# Fitting an antibody to the charged and aromatic surface of MJ0764

This site on MJ0764, an uncharacterized protein from *Methanocaldococcus jannaschii*, posed a mixed chemical problem. An acidic loop and exposed lysines shared the surface with aromatic and aliphatic side chains, so a binder had to cover the greasy parts while compensating polar groups for the water they lost.

Target sequence: MIEKVYEFKRDAKTKVVEKLVNTEHVQINHIVLPRGEQMPKHYSNSYVHLIIIKGEMTLTLEDQEPHNYKEGNIVYVPFNVKMLIQNINSDILEFFVVKAPHPKKLNAPEDPIKCE

Starting antibody Fv: VH: EVQLLESGGGLVQPGGSLRLSCAASGFTFSKRILSWVRQAPGKGLEWVSSIWRSDDDTYYADSVKGRFTISRDNSKNTLYLQMNSLRAEDTAVYYCARFLGQYSTSPDDTDVWGQGTTVTVSS VL: QAVLTQPASLSASPGASASLTCTLRSGINIRLYPVYWYQQKPGSPPQYLLRYFSDDVKQQGSGVPSRFSGSKDASANAGILLISGLQSEDEADYYCMIRLGSSRVFGGGTKLTVL

In silico complex, binder last:
């Protein structure tokens, strides 16, 4: 087949981190964070677009104040930016992480370097 | 006017300890990343440590890891560097710095350095 | 192997231009990193000159003359500090710096002599 289909978990009520697409052109991850959950602090390993499809994301970049973004927004984060993604204000936060180009094209690790 | 002022340098024997301070003014101290950079006599600049917005978010050069501790007191607008197990190679001028954000386009953001404080580690 | 490499010295005549290079180690792409530049005169702390990421994301330090400018040479994997219209007070040490993750890395510095 010419097309390739990737399914993602729907209606999750617990934390989900799915690495859906990993091609030479792009990585796409699907993430679900229940209230009070977060991703580890890390540095972006590519040019990142966060596609928020449910709930409200609390996003902290570098030394900026936290900012809140609701579903229906796409948030751009450039390469090598320290970031923290939290769900403080919603029942479920669901979003996709699009990394283009693939981190290897930037000589970056496939998995982001976590902050200790 | 943004200012950083280091203090606490001096002469200390190998294996000794010293605490440096950096007094900050002219900006919202608690919102900024602060760093220590050192320069040995006749040598180049070497990053030592950075502290992000909290004491738990600290980073160190390999040459000082486990011996130096960076901290901040936001109520006093003061950055600290606790230096333990000092070695001769730690002899340097120590600068406090607030680096411009990597992607900042704000006209109010700039890179700021202090005058430095001298640490001499000698028997 | 050093992460950032700068020539140890450079000489140029008054009124000429000097192009100071800051070469990033192979395997790390300079186009991805903002490059900071500092001037240091003997007995003084470093002074911030400018930061260059791209033509759209750059900053000149306060009071730094416009004859100082930053750029990148992608083919050489290098940041560039250009000083045009050289004056005798431009004689100094020049350092570049980048941030890798939470670490900061300085080049070894270039001593610029104006003859």
């Amino acid at each position: 087949m010419i097309e390739k289909v990737y399914e993602f978990k729907r209606d999750a009520k617990t934390k989900v981190v799915e690495k859906l697409v990993n091609t030479e052109h792009v990585q796409i991850n699907h993430i679900v964070l229940p209230r009070g959950e977060q991703m580890p602090k890390h540095y972006s390993n590519s040019y990142v677009h966060l596609i928020i499809i449910k709930g409200e994301m609390t996003l902290t970049l570098e030394d900026q104040e936290p900012h809140n973004y609701k579903e229906g927004n796409i948030v751009y984060v450039p390469f090598n930016v320290k970031m923290l993604i939290q769900n403080i204000n919603s029942d479920i936060l669901e979003f996709f992480v699009v990394k283009a180009p693939h981190p290897k094209k930037l000589n970056a690790p496939e998995d982001p370097i976590k902050c200790e | 006017e943004v200012q950083l002022l280091e203090s606490g340098g001096g002469l200390v024997q190998p294996g000794g300890s010293l605490r440096l301070s950096c007094a900050a003014s002219g900006f919202t101290f608690s919102k900024r990343i602060l760093s220590w950079v050192r320069q040995a006599p006749g040598k180049g600049l070497e990053w030592v440590s950075s502290i992000w917005r909290s004491d738990d978010d600290t980073y160190y050069a390999d040459s000082v890891k486990g011996r130096f501790t960076i901290s901040r007191d936001n109520s006093k607008n003061t950055l600290y560097l606790q230096m333990n197990s000092l070695r001769a190679e730690d002899t340097a001028v120590y600068y406090c710095a607030r680096f411009l954000g990597q992607y900042s386009t704000s006209p109010d953001d700039t890179d700021v350095w202090g005058q430095g404080t001298t640490v001499t580690v000698s028997s | 192997q050093a992460v950032l490499t700068q020539p140890a010295s450079l000489s140029a005549s008054p009124g000429a231009s000097a192009s100071l290079t800051c070469t990033l180690r192979s395997g790390i792409n300079i186009r991805l990193y903002p490059v900071y530049w500092y001037q240091q005169k003997p007995g003084s702390p470093p002074q911030y000159l400018l930061r260059y990421f791209s033509d759209d994301v750059k900053q000149q330090g306060s009071g730094v003359p416009s004859r100082f400018s930053g750029s990148k040479d992608a083919s050489a994997n290098a940041g560039i500090l250009l000083i045009s219209g050289l004056q005798s007070e431009d004689e100094a040490d020049y350092y570049c710096m980048i941030r890798l993750g939470s670490s900061r890395v300085f080049g070894g510095g270039t001593k610029l002599t104006v003859l």

All structures and effects on binding were computed predictions, not measurements. Numbering runs sequentially along each chain. HC and LC mark the antibody's heavy and light chains, and residues without either label belong to the target.

## 1. HC p.Arg32His and LC p.Gly101Gln

In the starting design, HC Arg32 formed a salt bridge with Asp63, and LC Gly101 grazed Tyr43 and Asn80. The mutant was predicted to bind about as tightly as the start, which was retained. The histidine only brushed Asp63, while the glutamine lay against Ile113 and hydrogen-bonded to Asn80 through its backbone. Gains and losses may have cancelled.

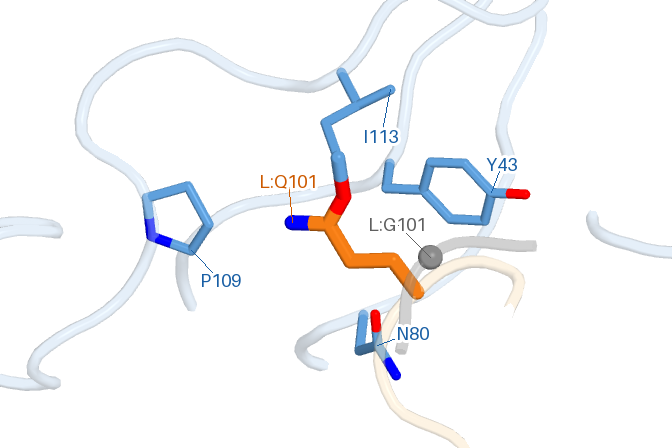
LC p.Gly101Gln beside Tyr43, Asn80 and Ile113, with the old residue gray, the new one orange and the target blue. The close-ups each come from a single predicted structure, whose polar contacts are dashed; the text counts only contacts that most of the models share.

## 2. HC p.Lys31Arg

HC Lys31 rested against Glu65 and paired with its charge. For predicted binding, the swap was probably detrimental, and it was dropped. No reliable model of the complex emerged to explain why keeping the charge might not suffice.

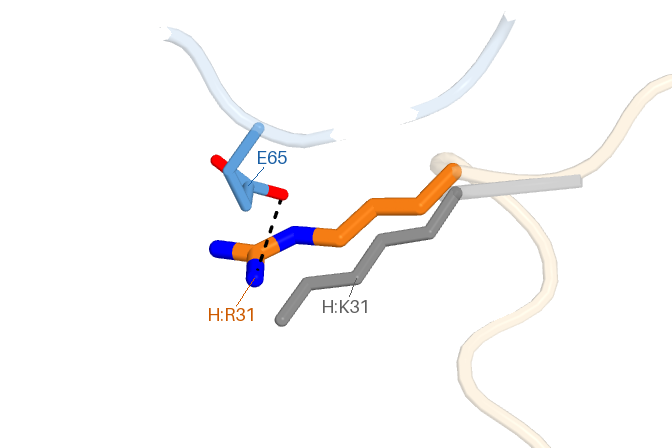
HC p.Lys31Arg beside Glu65.

## 3. HC p.Arg32His, HC p.Trp52Tyr and LC p.Gly101Glu

HC Arg32 paired with Asp63, HC Trp52 lay against Glu62 and Lys82, and LC Gly101 skimmed Tyr43 and Asn80. Against the start, computed binding was judged equivalent, and the mutant was not kept. The Asp63 salt bridge disappeared and the tyrosine retained only Lys82. The glutamate met Tyr43 and made a backbone hydrogen bond to Asn80, perhaps compensating.

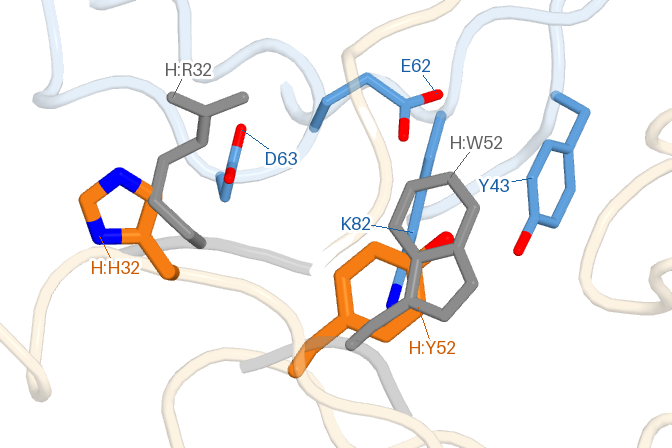
HC p.Trp52Tyr and HC p.Arg32His near Glu62, Asp63 and Lys82.

## 4. HC p.Arg32His, HC p.Trp52Tyr and LC p.Gly101Gln

The same original contacts were at stake, now with glutamine at LC 101. With the start as baseline, these swaps lowered predicted affinity and were discarded. The complex could not be modelled with confidence. Only glutamine in place of glutamate separated this from mutant 3, yet mutant 1 had tolerated glutamine, suggesting that its effect depended on context.

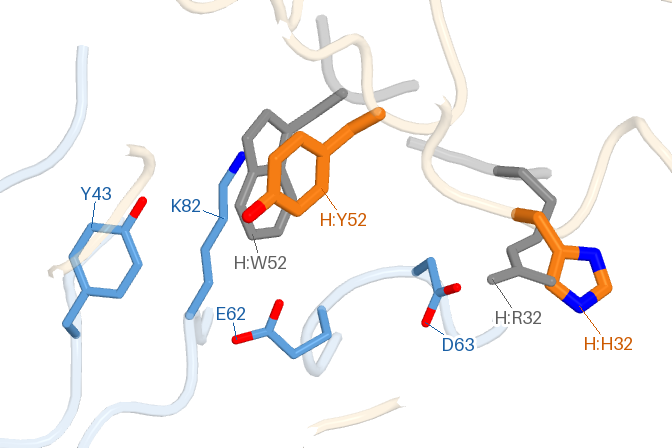
HC p.Trp52Tyr and HC p.Arg32His with Tyr43, Glu62, Asp63 and Lys82.

## 5. HC p.Ile33Leu and HC p.Leu34Met

HC Ile33 leaned on Asp63, whereas HC Leu34 had no lasting target contact. Introducing both swaps was predicted to raise binding, making this the best design so far. The backbone of HC Leu33 hydrogen-bonded to Asp63, and HC Trp52 gained contact with Thr60 and the Glu62 backbone. The methionine stayed off the target. The loop may have settled more favorably, though neither swap could be credited alone.

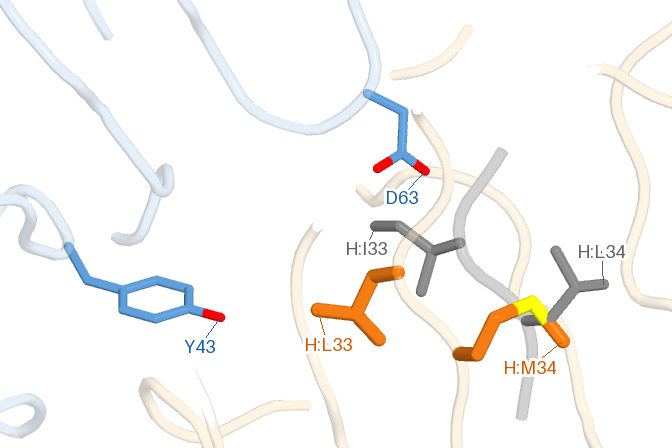
HC p.Ile33Leu and HC p.Leu34Met with Tyr43 and Asp63.

## 6. LC p.Arg99Gln and LC p.Ser102Trp

Both old residues touched Tyr43, and LC Arg99 also paired with Glu62 and hydrogen-bonded to Asn80. This mutant was predicted to bind far less tightly than mutant 5 and was dropped. It gave no dependable structure, but lost charge pairing or crowding by tryptophan could have been responsible.

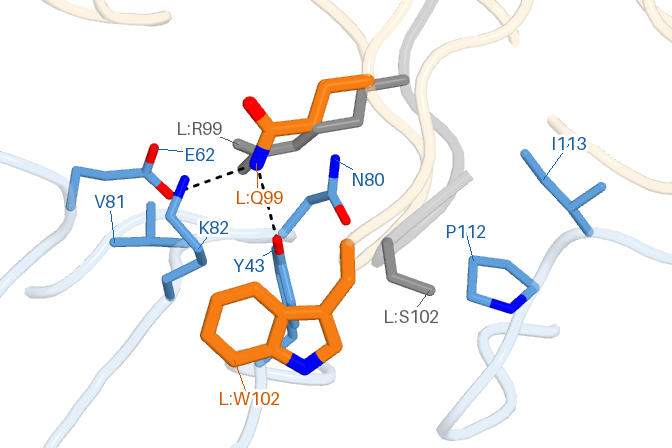
LC p.Arg99Gln and LC p.Ser102Trp near Tyr43, Glu62 and Asn80.

## 7. HC p.Arg53Lys and LC p.Gly101Ile

HC Arg53 hydrogen-bonded to the backbones of Glu62 and Gln64, and LC Gly101 to Asn80. As far as modelled binding went, the pair was neutral, so mutant 5 stood. The lysine kept the Gln64 bond and touched Asp63. The isoleucine traded the Asn80 bond for packing against Tyr43, Pro109 and Ile113, apparently an even exchange overall.

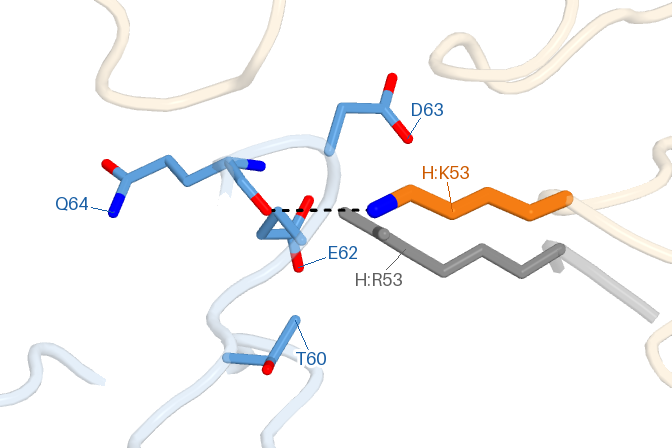
HC p.Arg53Lys beside Glu62, Asp63 and Gln64.

## 8. HC p.Tyr103Met

HC Tyr103 sat against Pro78 and Val81 and hydrogen-bonded to the Phe79 backbone. Compared with the best design so far, predicted binding was far worse, and the swap was rejected. The mutant could not be placed reliably on the target. Flexible methionine presumably could not replace a rigid ring that combined packing with a hydroxyl.

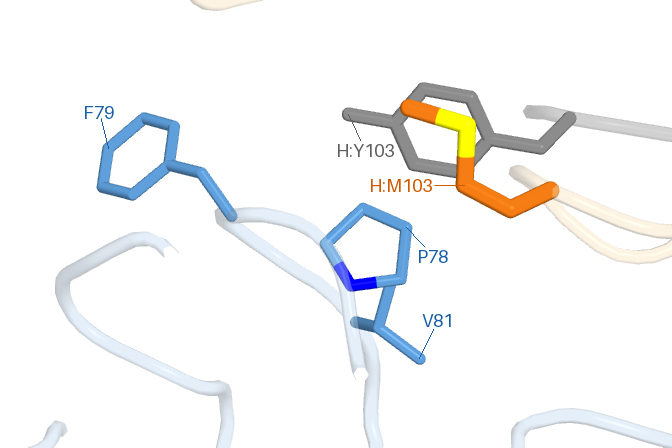
HC p.Tyr103Met beside Pro78, Phe79 and Val81.

## 9. HC p.Asp56Val and HC p.Gln102Ser

HC Asp56 paired with Lys41, and HC Gln102 hydrogen-bonded to the Asn80 backbone. Relative to mutant 5, these swaps sharply lowered computed affinity and were dropped. The new geometry was uncertain, but valine could not form a salt bridge, and serine may have been too short to reach Asn80.

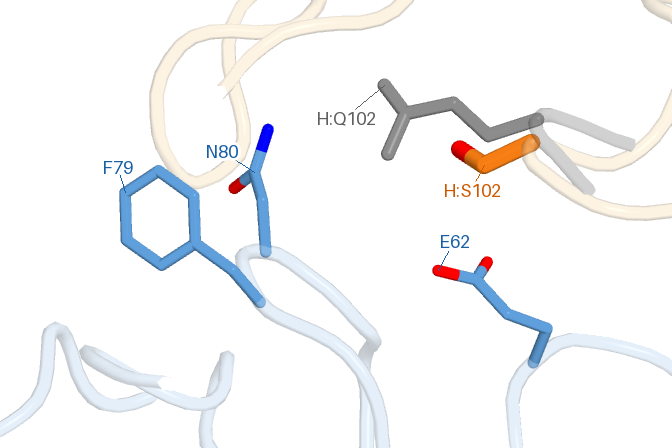
HC p.Gln102Ser near Glu62, Phe79 and Asn80.

## 10. HC p.Leu33Thr, HC p.Asp55Trp and LC p.Gly101Tyr

HC Leu33 and LC Gly101 made backbone hydrogen bonds to Asp63 and Asn80, respectively, while HC Asp55 had no stable target partner. Introducing the swaps raised predicted binding, and all were carried forward. Both bonds survived. The threonine added a side-chain bond to Asp63, and the tyrosine spread across Tyr43, Phe79, Asn80, Asp111 and Ile113. The tryptophan found no consistent contact. The added bond and packing plausibly helped, though their shares could not be separated.

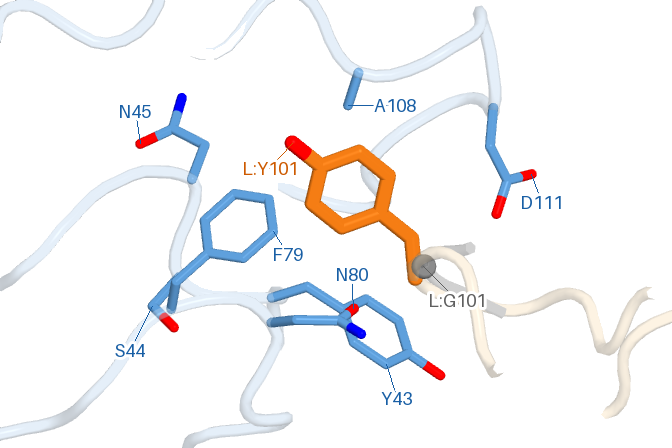
LC p.Gly101Tyr among Tyr43, Phe79, Asn80 and Asp111.

## 11. HC p.Arg53Leu and LC p.Ser102Tyr

HC Arg53 now bonded to the Asp63 and Gln64 backbones and paired with Glu65, while LC Ser102 touched Tyr43. The mutant was expected to bind less tightly than mutant 10 and was set aside. The leucine merely rested on Asp63, and the tyrosine still met Tyr43. A side chain unable to hydrogen-bond may have suited the acidic loop poorly, although either swap could have been at fault.

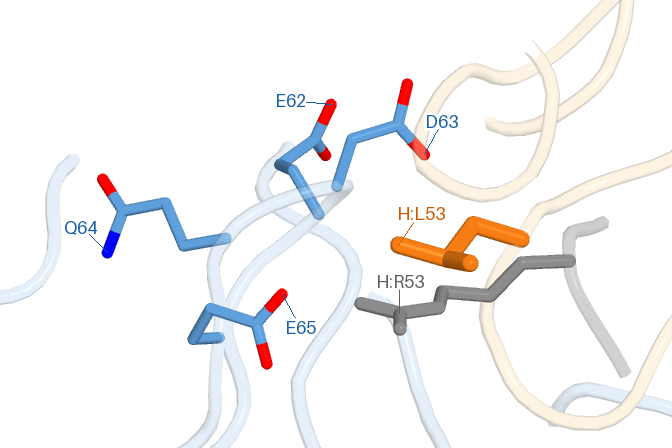
HC p.Arg53Leu beside Asp63, Gln64 and Glu65.

## 12. HC p.Arg32His and LC p.Tyr101Gln

HC Arg32 paired with Asp63, and LC Tyr101 covered the patch around Tyr43. For computed binding, the combination was probably detrimental, so mutant 10 stayed. The histidine hardly reached Asp63, and the glutamine kept only Tyr43, Ile113 and the Asn80 bond. Unlike in mutant 1, glutamine replaced a larger residue, perhaps leaving nothing to offset the lost salt bridge.

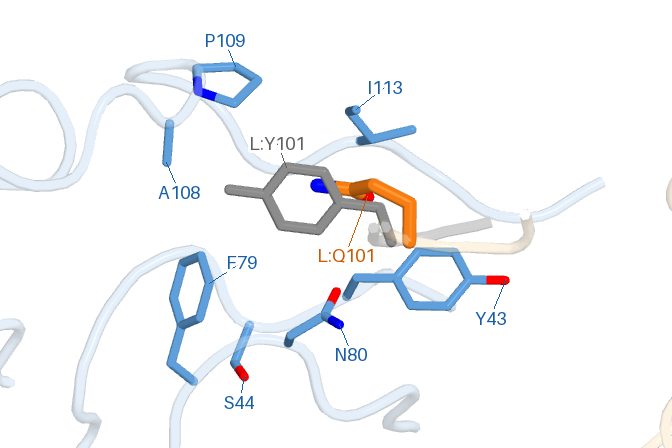
LC p.Tyr101Gln among Tyr43, Phe79, Asn80 and Ile113.

## 13. LC p.Asn29Ile

LC Asn29 made no persistent contact with the target. Set against mutant 10, modelled binding was judged better, and this became the best design so far. The isoleucine settled against Leu106 and Asn107, probably burying nonpolar surface that asparagine had left unused.

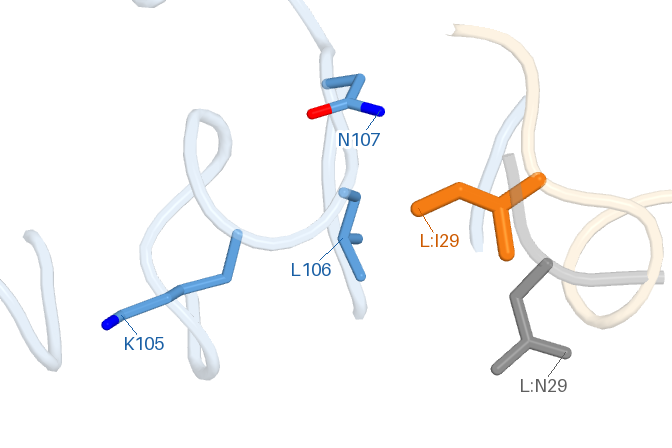
LC p.Asn29Ile beside Lys105, Leu106 and Asn107.

## 14. HC p.Arg53Ser and HC p.Thr58Ile

HC Arg53 engaged Asp63, Gln64 and Glu65, while HC Thr58 had no regular contact. With mutant 13 as baseline, the swaps lowered predicted affinity and were not kept. The serine hydrogen-bonded only to Asp63, the isoleucine stayed unengaged, and LC Tyr101 lost its Asn80 bond. The contacts did not reveal which swap was responsible.

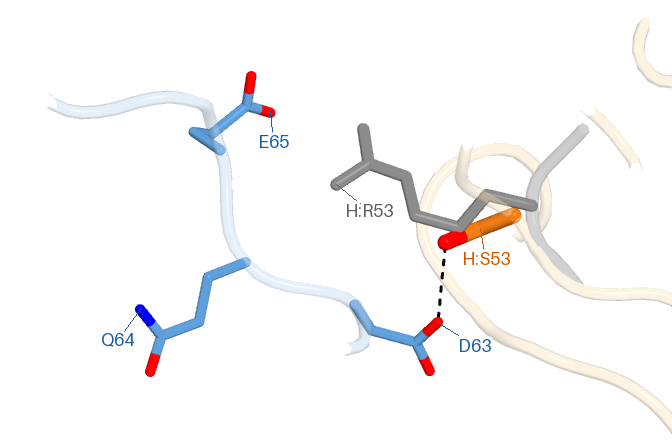
HC p.Arg53Ser beside Asp63, Gln64 and Glu65.

## 15. HC p.Trp52Tyr and LC p.Gly27His

HC Trp52 lay against Glu62 and Lys82, and the LC Gly27 backbone bonded to Asn107. Introducing these swaps was predicted to lower binding, so mutant 13 remained. The histidine preserved the Asn107 bond, but the tyrosine lost Glu62, and HC Arg53 released Gln64. The smaller ring may have carried a cost that accompanying swaps had masked in mutant 3, though the histidine could also have contributed.

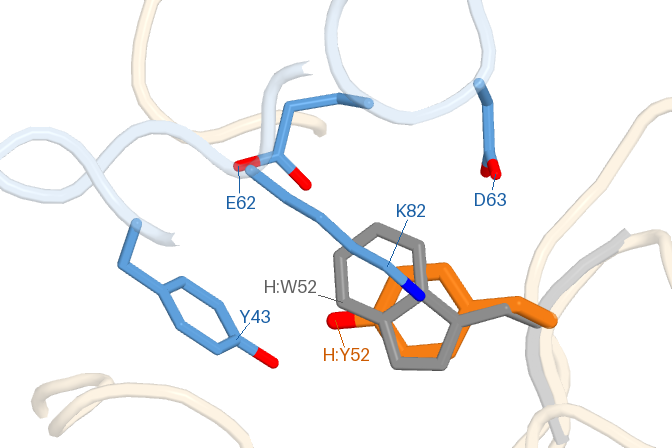
HC p.Trp52Tyr near Glu62 and Lys82.

## 16. LC p.Ile29Arg and LC p.Tyr101Gln

LC Ile29 touched Leu106 and Asn107, while LC Tyr101 contacted Tyr43, Ile113 and Asn80. This mutant was predicted to bind less tightly than the best design so far and was dropped. The glutamine kept the tyrosine's partners but the arginine found none, pointing tentatively to lost packing around Leu106.

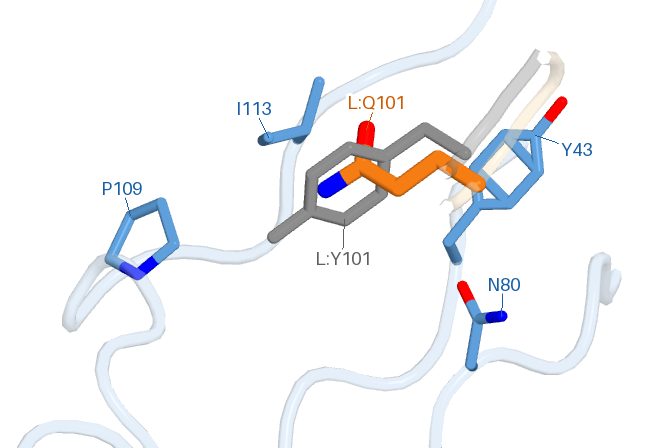
LC p.Tyr101Gln beside Tyr43, Asn80 and Ile113.

## 17. HC p.Arg53Ser and LC p.Leu100Ile

HC Arg53 still spanned Asp63, Gln64 and Glu65, and LC Leu100 had no sustained contact. For predicted binding, the pair was beneficial relative to mutant 13, and it was kept. The serine hydrogen-bonded to Asp63, and the isoleucine just grazed Asn80. These contacts hardly explained the gain, and the contrast with mutant 14 suggested that the accompanying swap mattered.

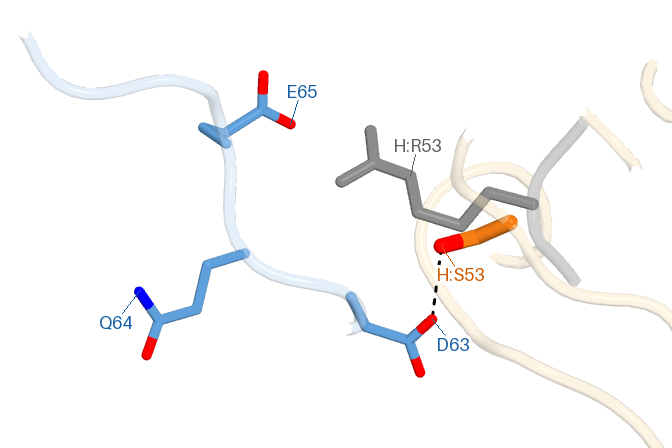
HC p.Arg53Ser near Asp63, Gln64 and Glu65.

## What the target wanted

Mutant 17 was the best design overall, with predicted binding far better than the start. It carried HC p.Ile33Thr, p.Leu34Met, p.Arg53Ser and p.Asp55Trp, together with LC p.Asn29Ile, p.Leu100Ile and p.Gly101Tyr.

Final sequence: VH: EVQLLESGGGLVQPGGSLRLSCAASGFTFSKRTMSWVRQAPGKGLEWVSSIWSSWDDTYYADSVKGRFTISRDNSKNTLYLQMNSLRAEDTAVYYCARFLGQYSTSPDDTDVWGQGTTVTVSS VL: QAVLTQPASLSASPGASASLTCTLRSGIIIRLYPVYWYQQKPGSPPQYLLRYFSDDVKQQGSGVPSRFSGSKDASANAGILLISGLQSEDEADYYCMIRIYSSRVFGGGTKLTVL

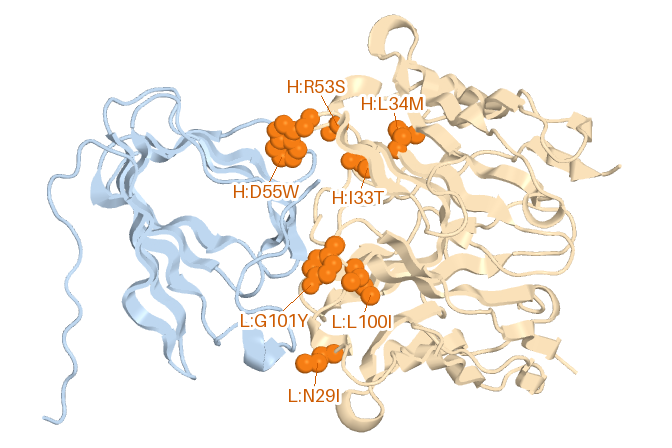
The final complex, with the target pale blue, the antibody pale orange and side chains that differ from the start as orange spheres.

Around the acidic loop, the predictions favored positive charges and hydrogen-bond donors: HC Lys31 for Glu65, LC Arg99 for Glu62, and HC Arg32, HC Thr33 and HC Ser53 for Asp63. HC Asp57 answered Lys41 and Lys82, while HC Gln102 and LC Arg99 bonded to Asn80.

For packing, they favored aromatic rings, with HC Tyr103 on Pro78 and Val81, HC Trp52 on Glu62 and Lys82, and LC Tyr101 on Tyr43 and Ile113. HC Trp55, initially unengaged, ended up against Lys41, Thr60, Lys82 and Leu84. LC Ile29, LC Leu32 and LC Tyr33 covered the nonpolar patch around Phe79 and Leu106.

Single swaps gave the clearest evidence, supporting tyrosine at HC 103, isoleucine at LC 29 and, less certainly, lysine at HC 31. The predictions argued most strongly against methionine at HC 103, and against combinations that removed polar partners of Asn80 along with a salt bridge to Glu62 or Lys41.